Student: The target is a bacterial dTTP/UTP pyrophosphatase: MFILASASPRRRALLRQIGARFVSITPAVDEVKDAERPRDAVICNALMKARKVAEEYPEHAVLGADTAVVLNGQSFGKPKDAAEARYMLAQLEGRQHTVLTGIAWIVDGREYTDAAETIVRFAPMTEAEIAAYVALGEPMGKAGAYAIQGRAAIYIEEMHGSFSNVVGLPLHAVATLARKAGITMEGGDESA

The starting design is a 63-residue minibinder: SEKKEFLEYLIKFDEVLDKFIEKNGPFDAEGEKEYEELEKELDKVRKSKNPEEAKAFFEKYMQ

Backbone model:
Amino acid sequence: MFILASASPRRRALLRQIGARFVSITPAVDEVKDAERPRDAVICNALMKARKVAEEYPEHAVLGADTAVVLNGQSFGKPKDAAEARYMLAQLEGRQHTVLTGIAWIVDGREYTDAAETIVRFAPMTEAEIAAYVALGEPMGKAGAYAIQGRAAIYIEEMHGSFSNVVGLPLHAVATLARKAGITMEGGDESA
Amino acid sequence: SEKKEFLEYLIKFDEVLDKFIEKNGPFDAEGEKEYEELEKELDKVRKSKNPEEAKAFFEKYMQ
């Protein structure tokens, strides 16, 4: 069993999907946004989250993650309110953007990091379509104000990369890095 | 053992998150806000290691 250093219900769902054995502990950290060096920023944030939790739980492997949506030198985090969600979608609609997730594993004081990149292309959306989508509430809690696994799916023309990365956790990269670190993601008593 | 008891303590709190998601997901804006409030309260109670606070927390969310 490992610890997920994340509050995200989407990351929980992804890990449950693959039969991972974990518990979630929310790290109390201030995230850094850096549109000029977004790969370095998401890695740094993932590592800070993992470190914060690993300080309290040194006998457990800890997974940290951080996701940024980047377009034209601008980084999009989680919207603070509906107005910001509409603004973000107005910037993303009809364009191609990058989803970057930094990941960090910490086990026995050893630190392992990586990042995943996925390119996403949005269909054009009218102001009325954006407003209707935001009124569903789906944008809240999600970088870039959308969930590819939700109602926004009808506005995603294509993607190049990892679907789970766009949801919030690049499962292939996470598993590859766990293997390098000697971490077993599934585990515990299967008969329970 | 102390290690097994500690793991069971962590799992018990974590099950509250799974139950909330199962009952109330997928989240709209209100659901996301309620989940954030739950998680903040959970973290505070779990860290306190206060049996009375834990009992009250479980009664609130597991009923």

How does it sit?

Tutor: All structures and outcomes here are computed, not measured. On the binder's first helix, Phe6, Leu7, Leu10 and Ile11 cover target Met1, Val23, Tyr57 and His60, while Asp14 and Asp18 form salt bridges with target Arg12 and Arg16. Loop residue Phe27 and second-helix Tyr35 rest on target Pro9. Also on the second helix, Glu32 pairs with target Arg10 and Lys142, and Arg46 and Lys47 reach target Ser24 and Glu56, respectively.

Student: Is I11L+L17M+A29S+Y35H predicted to outperform this design?

Tutor: No, it underperforms badly, and no reliable pose emerges. The original side chains touch target Met1, Arg12, Met140 and Pro9, respectively. Disturbing that packing may matter, but no single change can be blamed.

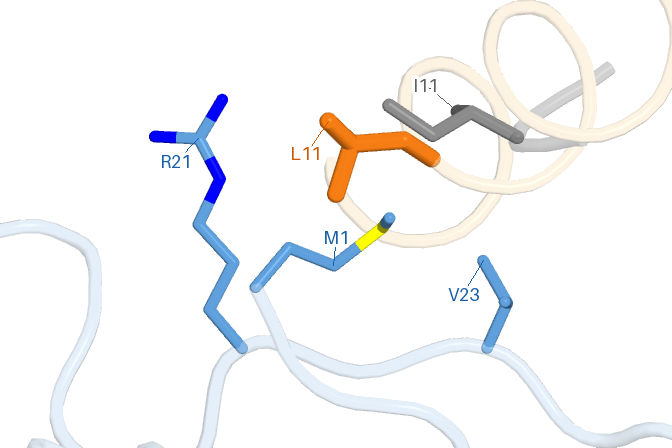
I11L near target Met1 and Val23, with the old side chain gray, the new one orange and target residues blue. Throughout, dashed lines are the polar contacts of just the one model drawn; the text goes by what most predictions agree on, which may be fewer bonds.

Student: Does I11M+D14Q+D28Y+Y35N retain, exceed or fall short of the start's predicted binding?

Tutor: It falls far short, again without a dependable pose. Gln14 lacks the charge that pairs Asp14 with the target arginines, and Asn35 offers target Pro9 no ring; either could contribute.

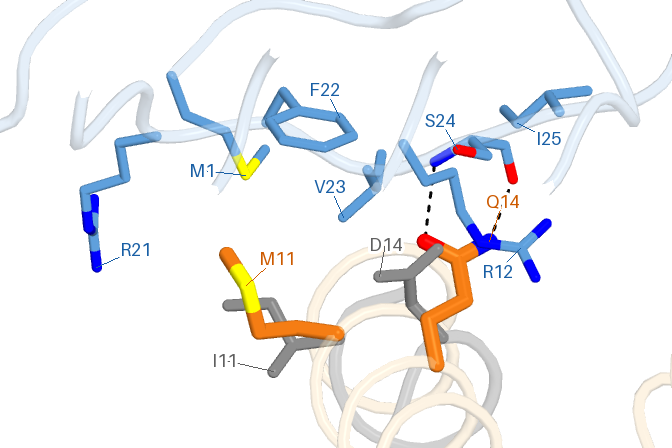
D14Q and I11M near target Met1, Arg12 and Val23.

Student: How should D14S+F27V rank against the start?

Tutor: Far below it in predicted binding, with its placement uncertain. It removes an acid facing target Arg12 and Arg16 and a ring resting on target Pro9, perhaps weakening two anchors together.

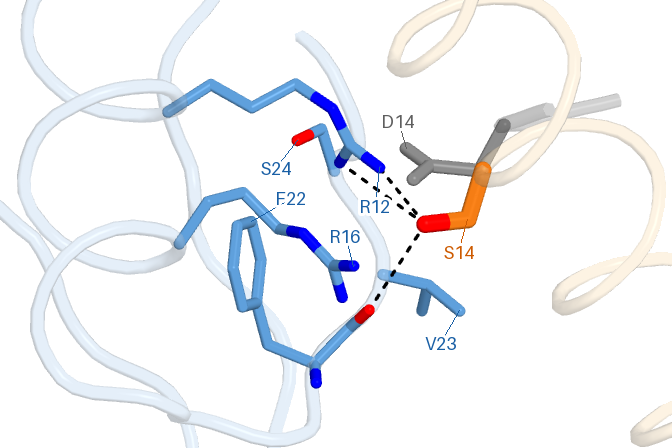
D14S near target Arg12, Arg16 and Ser24.

Student: Is D28F+E32I+R46Y+K47H expected to bind better?

Tutor: No, much worse, and it finds no convincing pose. Ile32 cannot form salt bridges with target Arg10 and Lys142, and mostly neutral His47 is a poor partner for target Glu56. Lost charge pairing is a plausible cause.

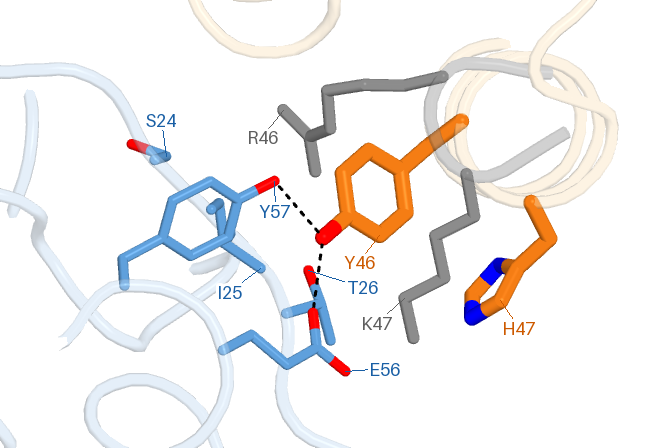
R46Y and K47H near target Ser24, Ile25 and Glu56.

Student: Does L7W+E32Q+R46I+K47Y keep the start's predicted binding?

Tutor: It falls far short. Trp7 adds packing on target Ile3, Val23 and Tyr57, but binder Phe6 loses its contacts. Gln32 gives up both salt bridges, and Ile46 only grazes the target. The extra hydrophobic contact apparently cannot compensate.

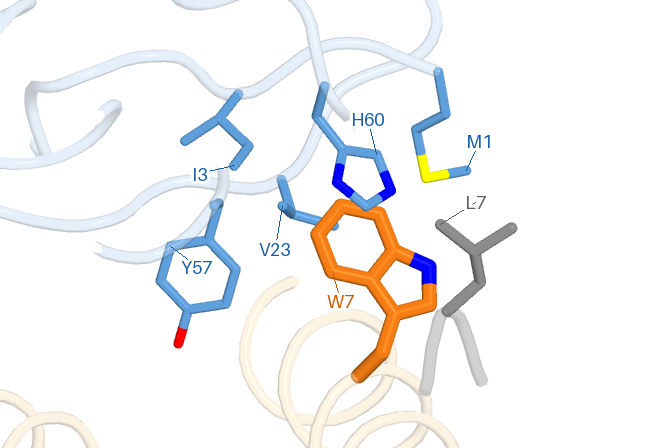
L7W among target Met1, Ile3, Val23, Tyr57 and His60.

Student: Where does L7M+Y35W rank?

Tutor: About level with the start in the predictions, so the start remains the current lead. Trp35 keeps target Pro9, adds packing on Arg12 and hydrogen-bonds to the Ala7 backbone. Met7 loses target Met1, so gains and losses may cancel.

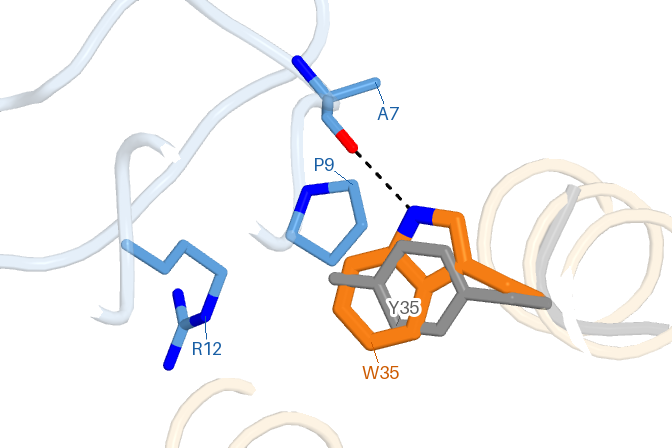
Y35W beside target Ala7, Pro9 and Arg12.

Student: Is Y35W+L42K predicted to outperform the start?

Tutor: Yes, and it becomes the current lead. Trp35 makes the same contacts as in the previous round. On the second helix, Leu42 has no steady partner, whereas Lys42 donates a hydrogen bond to the target's Ser24 backbone. Binder Lys3 now pairs with target Glu59, and binder Arg46 engages target Glu56 and Tyr57. These polar links probably help, though neither change is tested alone.

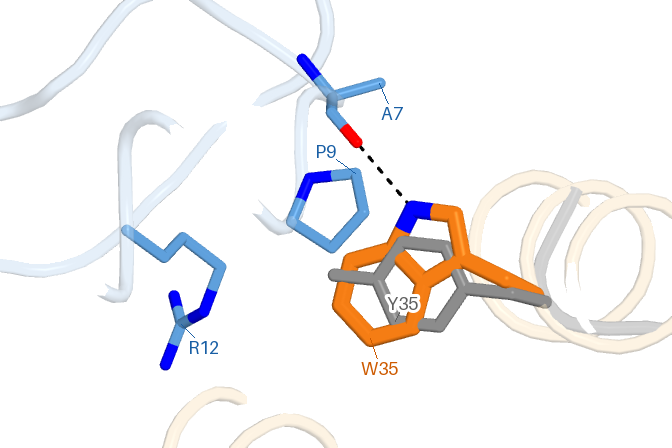
Y35W against target Ala7, Pro9 and Arg12.

Student: Does K3R+L17M+D18G+K42E match the current lead?

Tutor: Its predicted binding falls far short, with no trustworthy pose. Gly18 removes an acid facing the target arginines and may loosen the helix, while the Glu42 side chain cannot donate the hydrogen bond that Lys42 does.

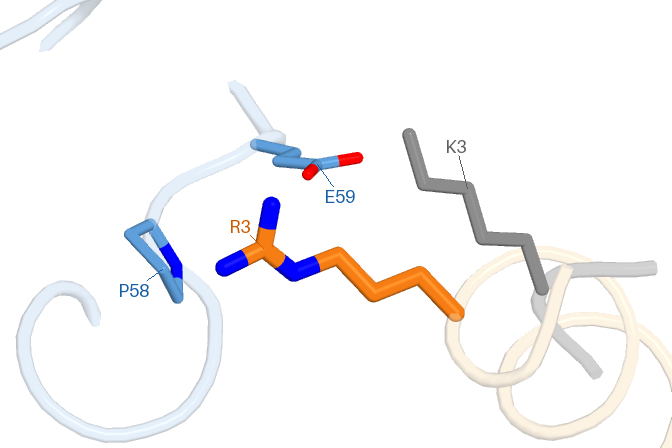
K3R near target Pro58 and Glu59, with the variant laid onto the earlier design's pose.

Student: How does P26T+R46E rank?

Tutor: Below the current lead in modelled binding. In the binder's loop, Thr26 gains packing on target Glu138, but Glu46 loses target Ile25, Glu56 and Tyr57. Placing an acid near that glutamate probably costs more than the loop gains.

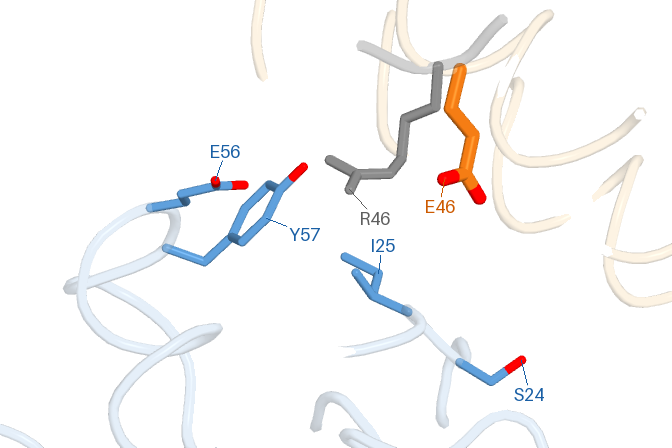
R46E near target Ile25, Glu56 and Tyr57.

Student: Is K3R+F27L+E32S+R46I predicted to do better than the current lead?

Tutor: No, it underperforms. Arg3 keeps the bridge to target Glu59, and Leu27 trades target Pro9 for Arg10, Gln149 and a backbone hydrogen bond to Lys142. However, Ser32 and Ile46 lose their salt bridges, which likely outweighs the new loop contacts.

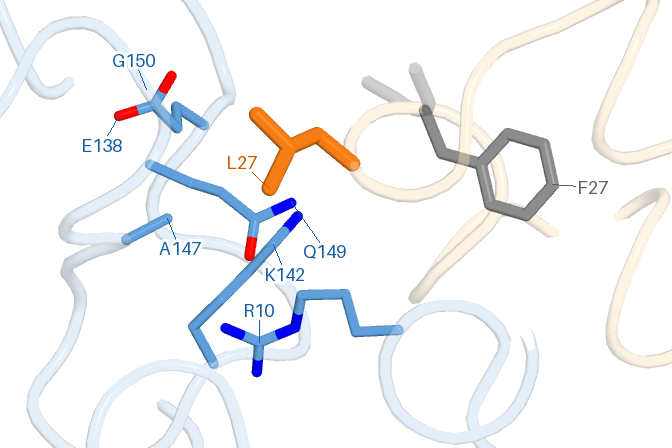
F27L near target Arg10, Lys142 and Gln149, with the old binder laid onto the new pose.

Student: Does D14W+L17D retain the current lead's predicted binding?

Tutor: It falls far short, and the binder sits differently. Trp14 lies against target Met1, Arg16, Arg21 and Phe22, while Asp17 pairs with target Arg16. Tryptophan may be too bulky for the original spot beside target Arg12 and Val23.

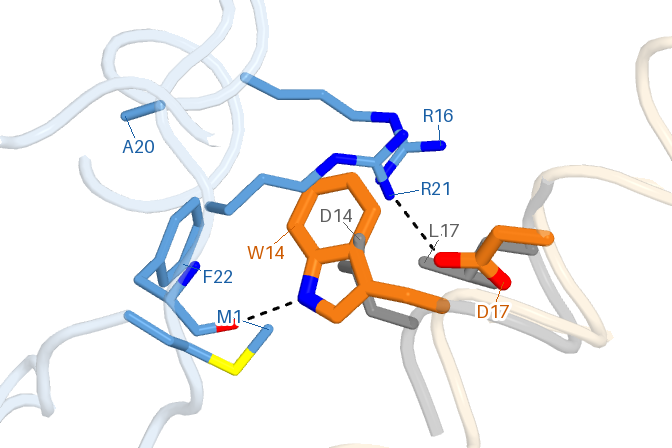
D14W and L17D near target Arg16, Arg21 and Phe22, with the old binder laid onto the new pose.

Student: How should L7F+D14S rank?

Tutor: About level in predicted binding, so the current lead stays. Phe7 leaves target Met1 for Ile3, Val23, Tyr57 and His60. Ser14 loses its salt bridges but hydrogen-bonds to target Arg12 and the Phe22 backbone. An acid at position 14 therefore seems dispensable in this setting.

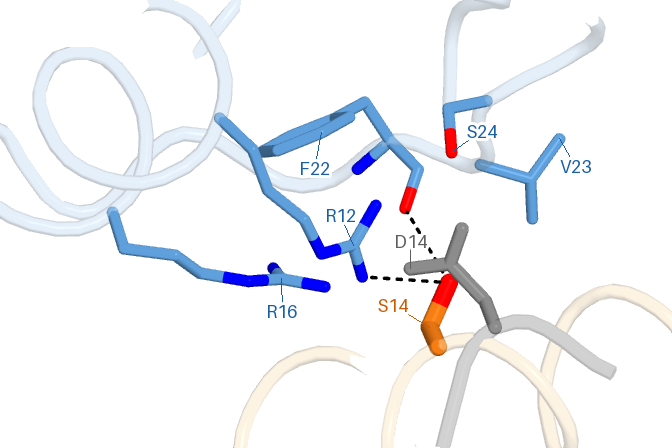
D14S beside target Arg12, Arg16 and Phe22.

Student: Is D14S+L17E+P26T+F27V predicted to beat the current lead?

Tutor: Yes, and all four changes carry forward. Ser14 keeps only a backbone hydrogen bond to target Arg12, but Glu17 supplies a salt bridge there that leucine cannot. Binder Thr26 settles on target Pro9 and Arg10, with a backbone hydrogen bond to the latter. Val27 moves to target Glu138, Ala147 and Gln149, and its backbone bonds to Lys142. D14S+F27V fares badly on the starting design, so the surrounding residues seem to matter, perhaps by replacing the lost charge and Pro9 contact.

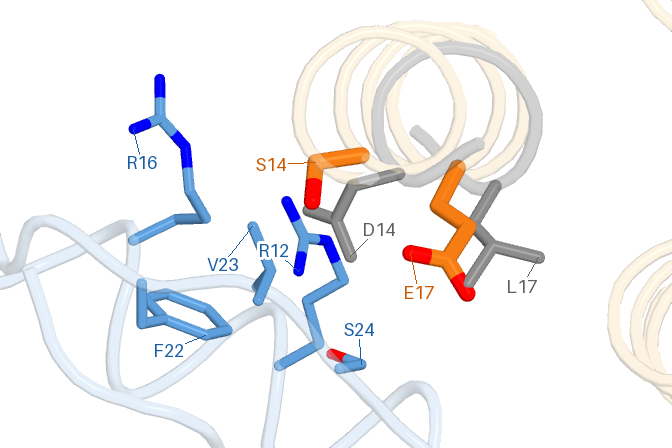
D14S and L17E near target Arg12 and Arg16.

Student: Does S14N+E17K+D18L+R46L keep that predicted binding?

Tutor: It falls far short and has no reliable pose. Both acids facing target Arg12 disappear, Lys17 may repel that arginine, and Leu46 cannot pair with target Glu56.

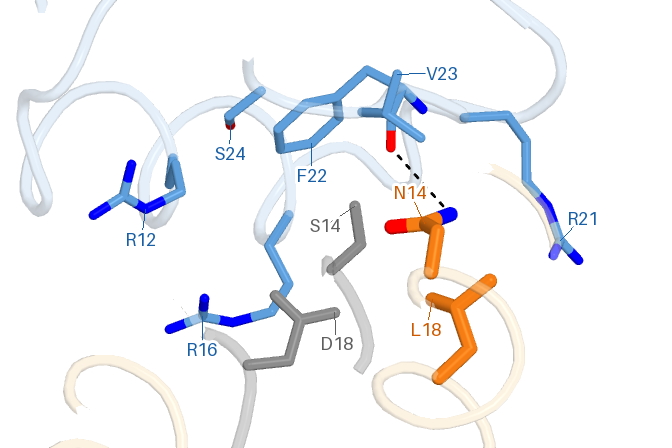
S14N and D18L near target Arg12, Arg16 and Phe22.

Student: Where does F6L+I11K+D18I+E39L rank?

Tutor: Far below the current lead in the predictions, with no clear placement. Ile18 cannot form salt bridges with the target arginines, Lys11 brings charge to the hydrophobic contact with target Met1, and Leu6 removes a ring from target Tyr57. Any of these could hurt.

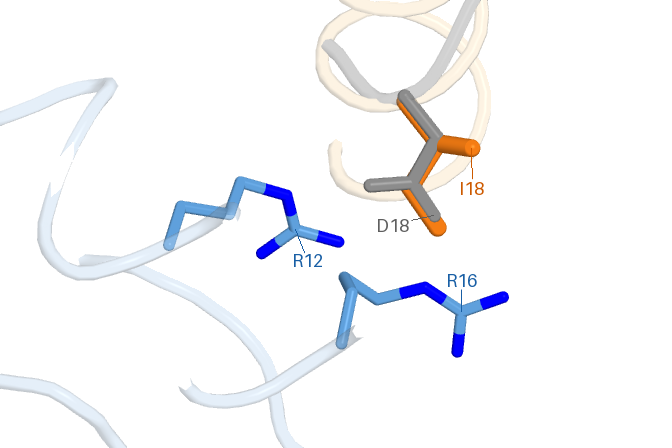
D18I near target Arg12 and Arg16, with the variant laid onto the earlier design's pose.

Student: Is E32S+R46E expected to outperform the current lead?

Tutor: No, it underperforms by a wide margin. Ser32 loses target Arg10 and Lys142. Glu46 still touches target Ile25 and hydrogen-bonds to Tyr57, but loses the bridge to Glu56. The missing charge pairs are the likely cause.

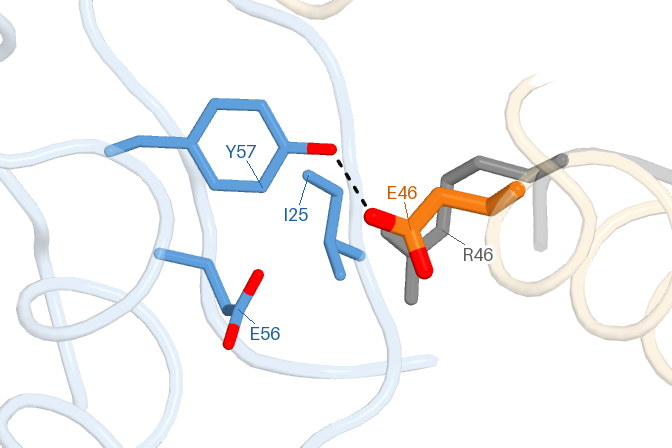
R46E beside target Ile25, Glu56 and Tyr57.

Student: Which design is best overall?

Tutor: The one carrying D14S+L17E+P26T+F27V+Y35W+L42K, predicted to bind better than the start through a confidently modelled interface: SEKKEFLEYLIKFSEVEDKFIEKNGTVDAEGEKEWEELEKEKDKVRKSKNPEEAKAFFEKYMQ

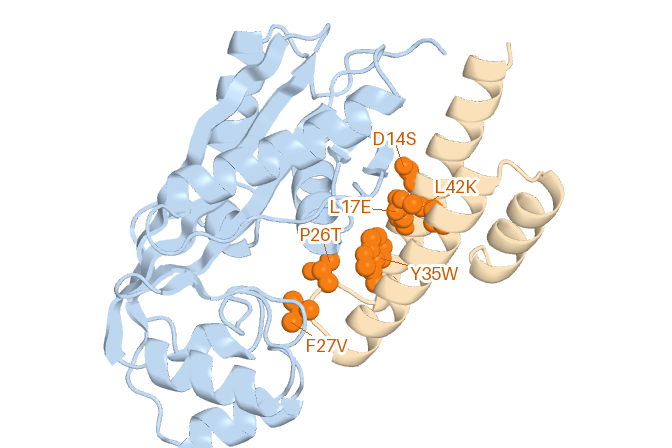
The whole final complex, with the target pale blue, the binder pale orange and side chains that differ from the start as orange spheres.

Student: What does this target want from a binder?

Tutor: The predictions favor matched charges: acids at binder positions 17 and 18 for target Arg12 and Arg16, Glu32 for target Arg10 and Lys142, and Arg46 and Lys3 for target Glu56 and Glu59. They also favor hydrophobic residues at 6, 7, 10 and 11 over target Met1, Val23 and Tyr57. Trp35 and Lys42 offer hydrogen bonds to the target's backbone, while Thr26 and Val27 seat the loop near target Pro9 and Lys142.

Avoid great bulk at 14, and avoid removing or reversing the charges at 18, 32 and 46. Every variant that does so is predicted to bind worse, though always alongside other changes, so the evidence supports combinations more firmly than single residues.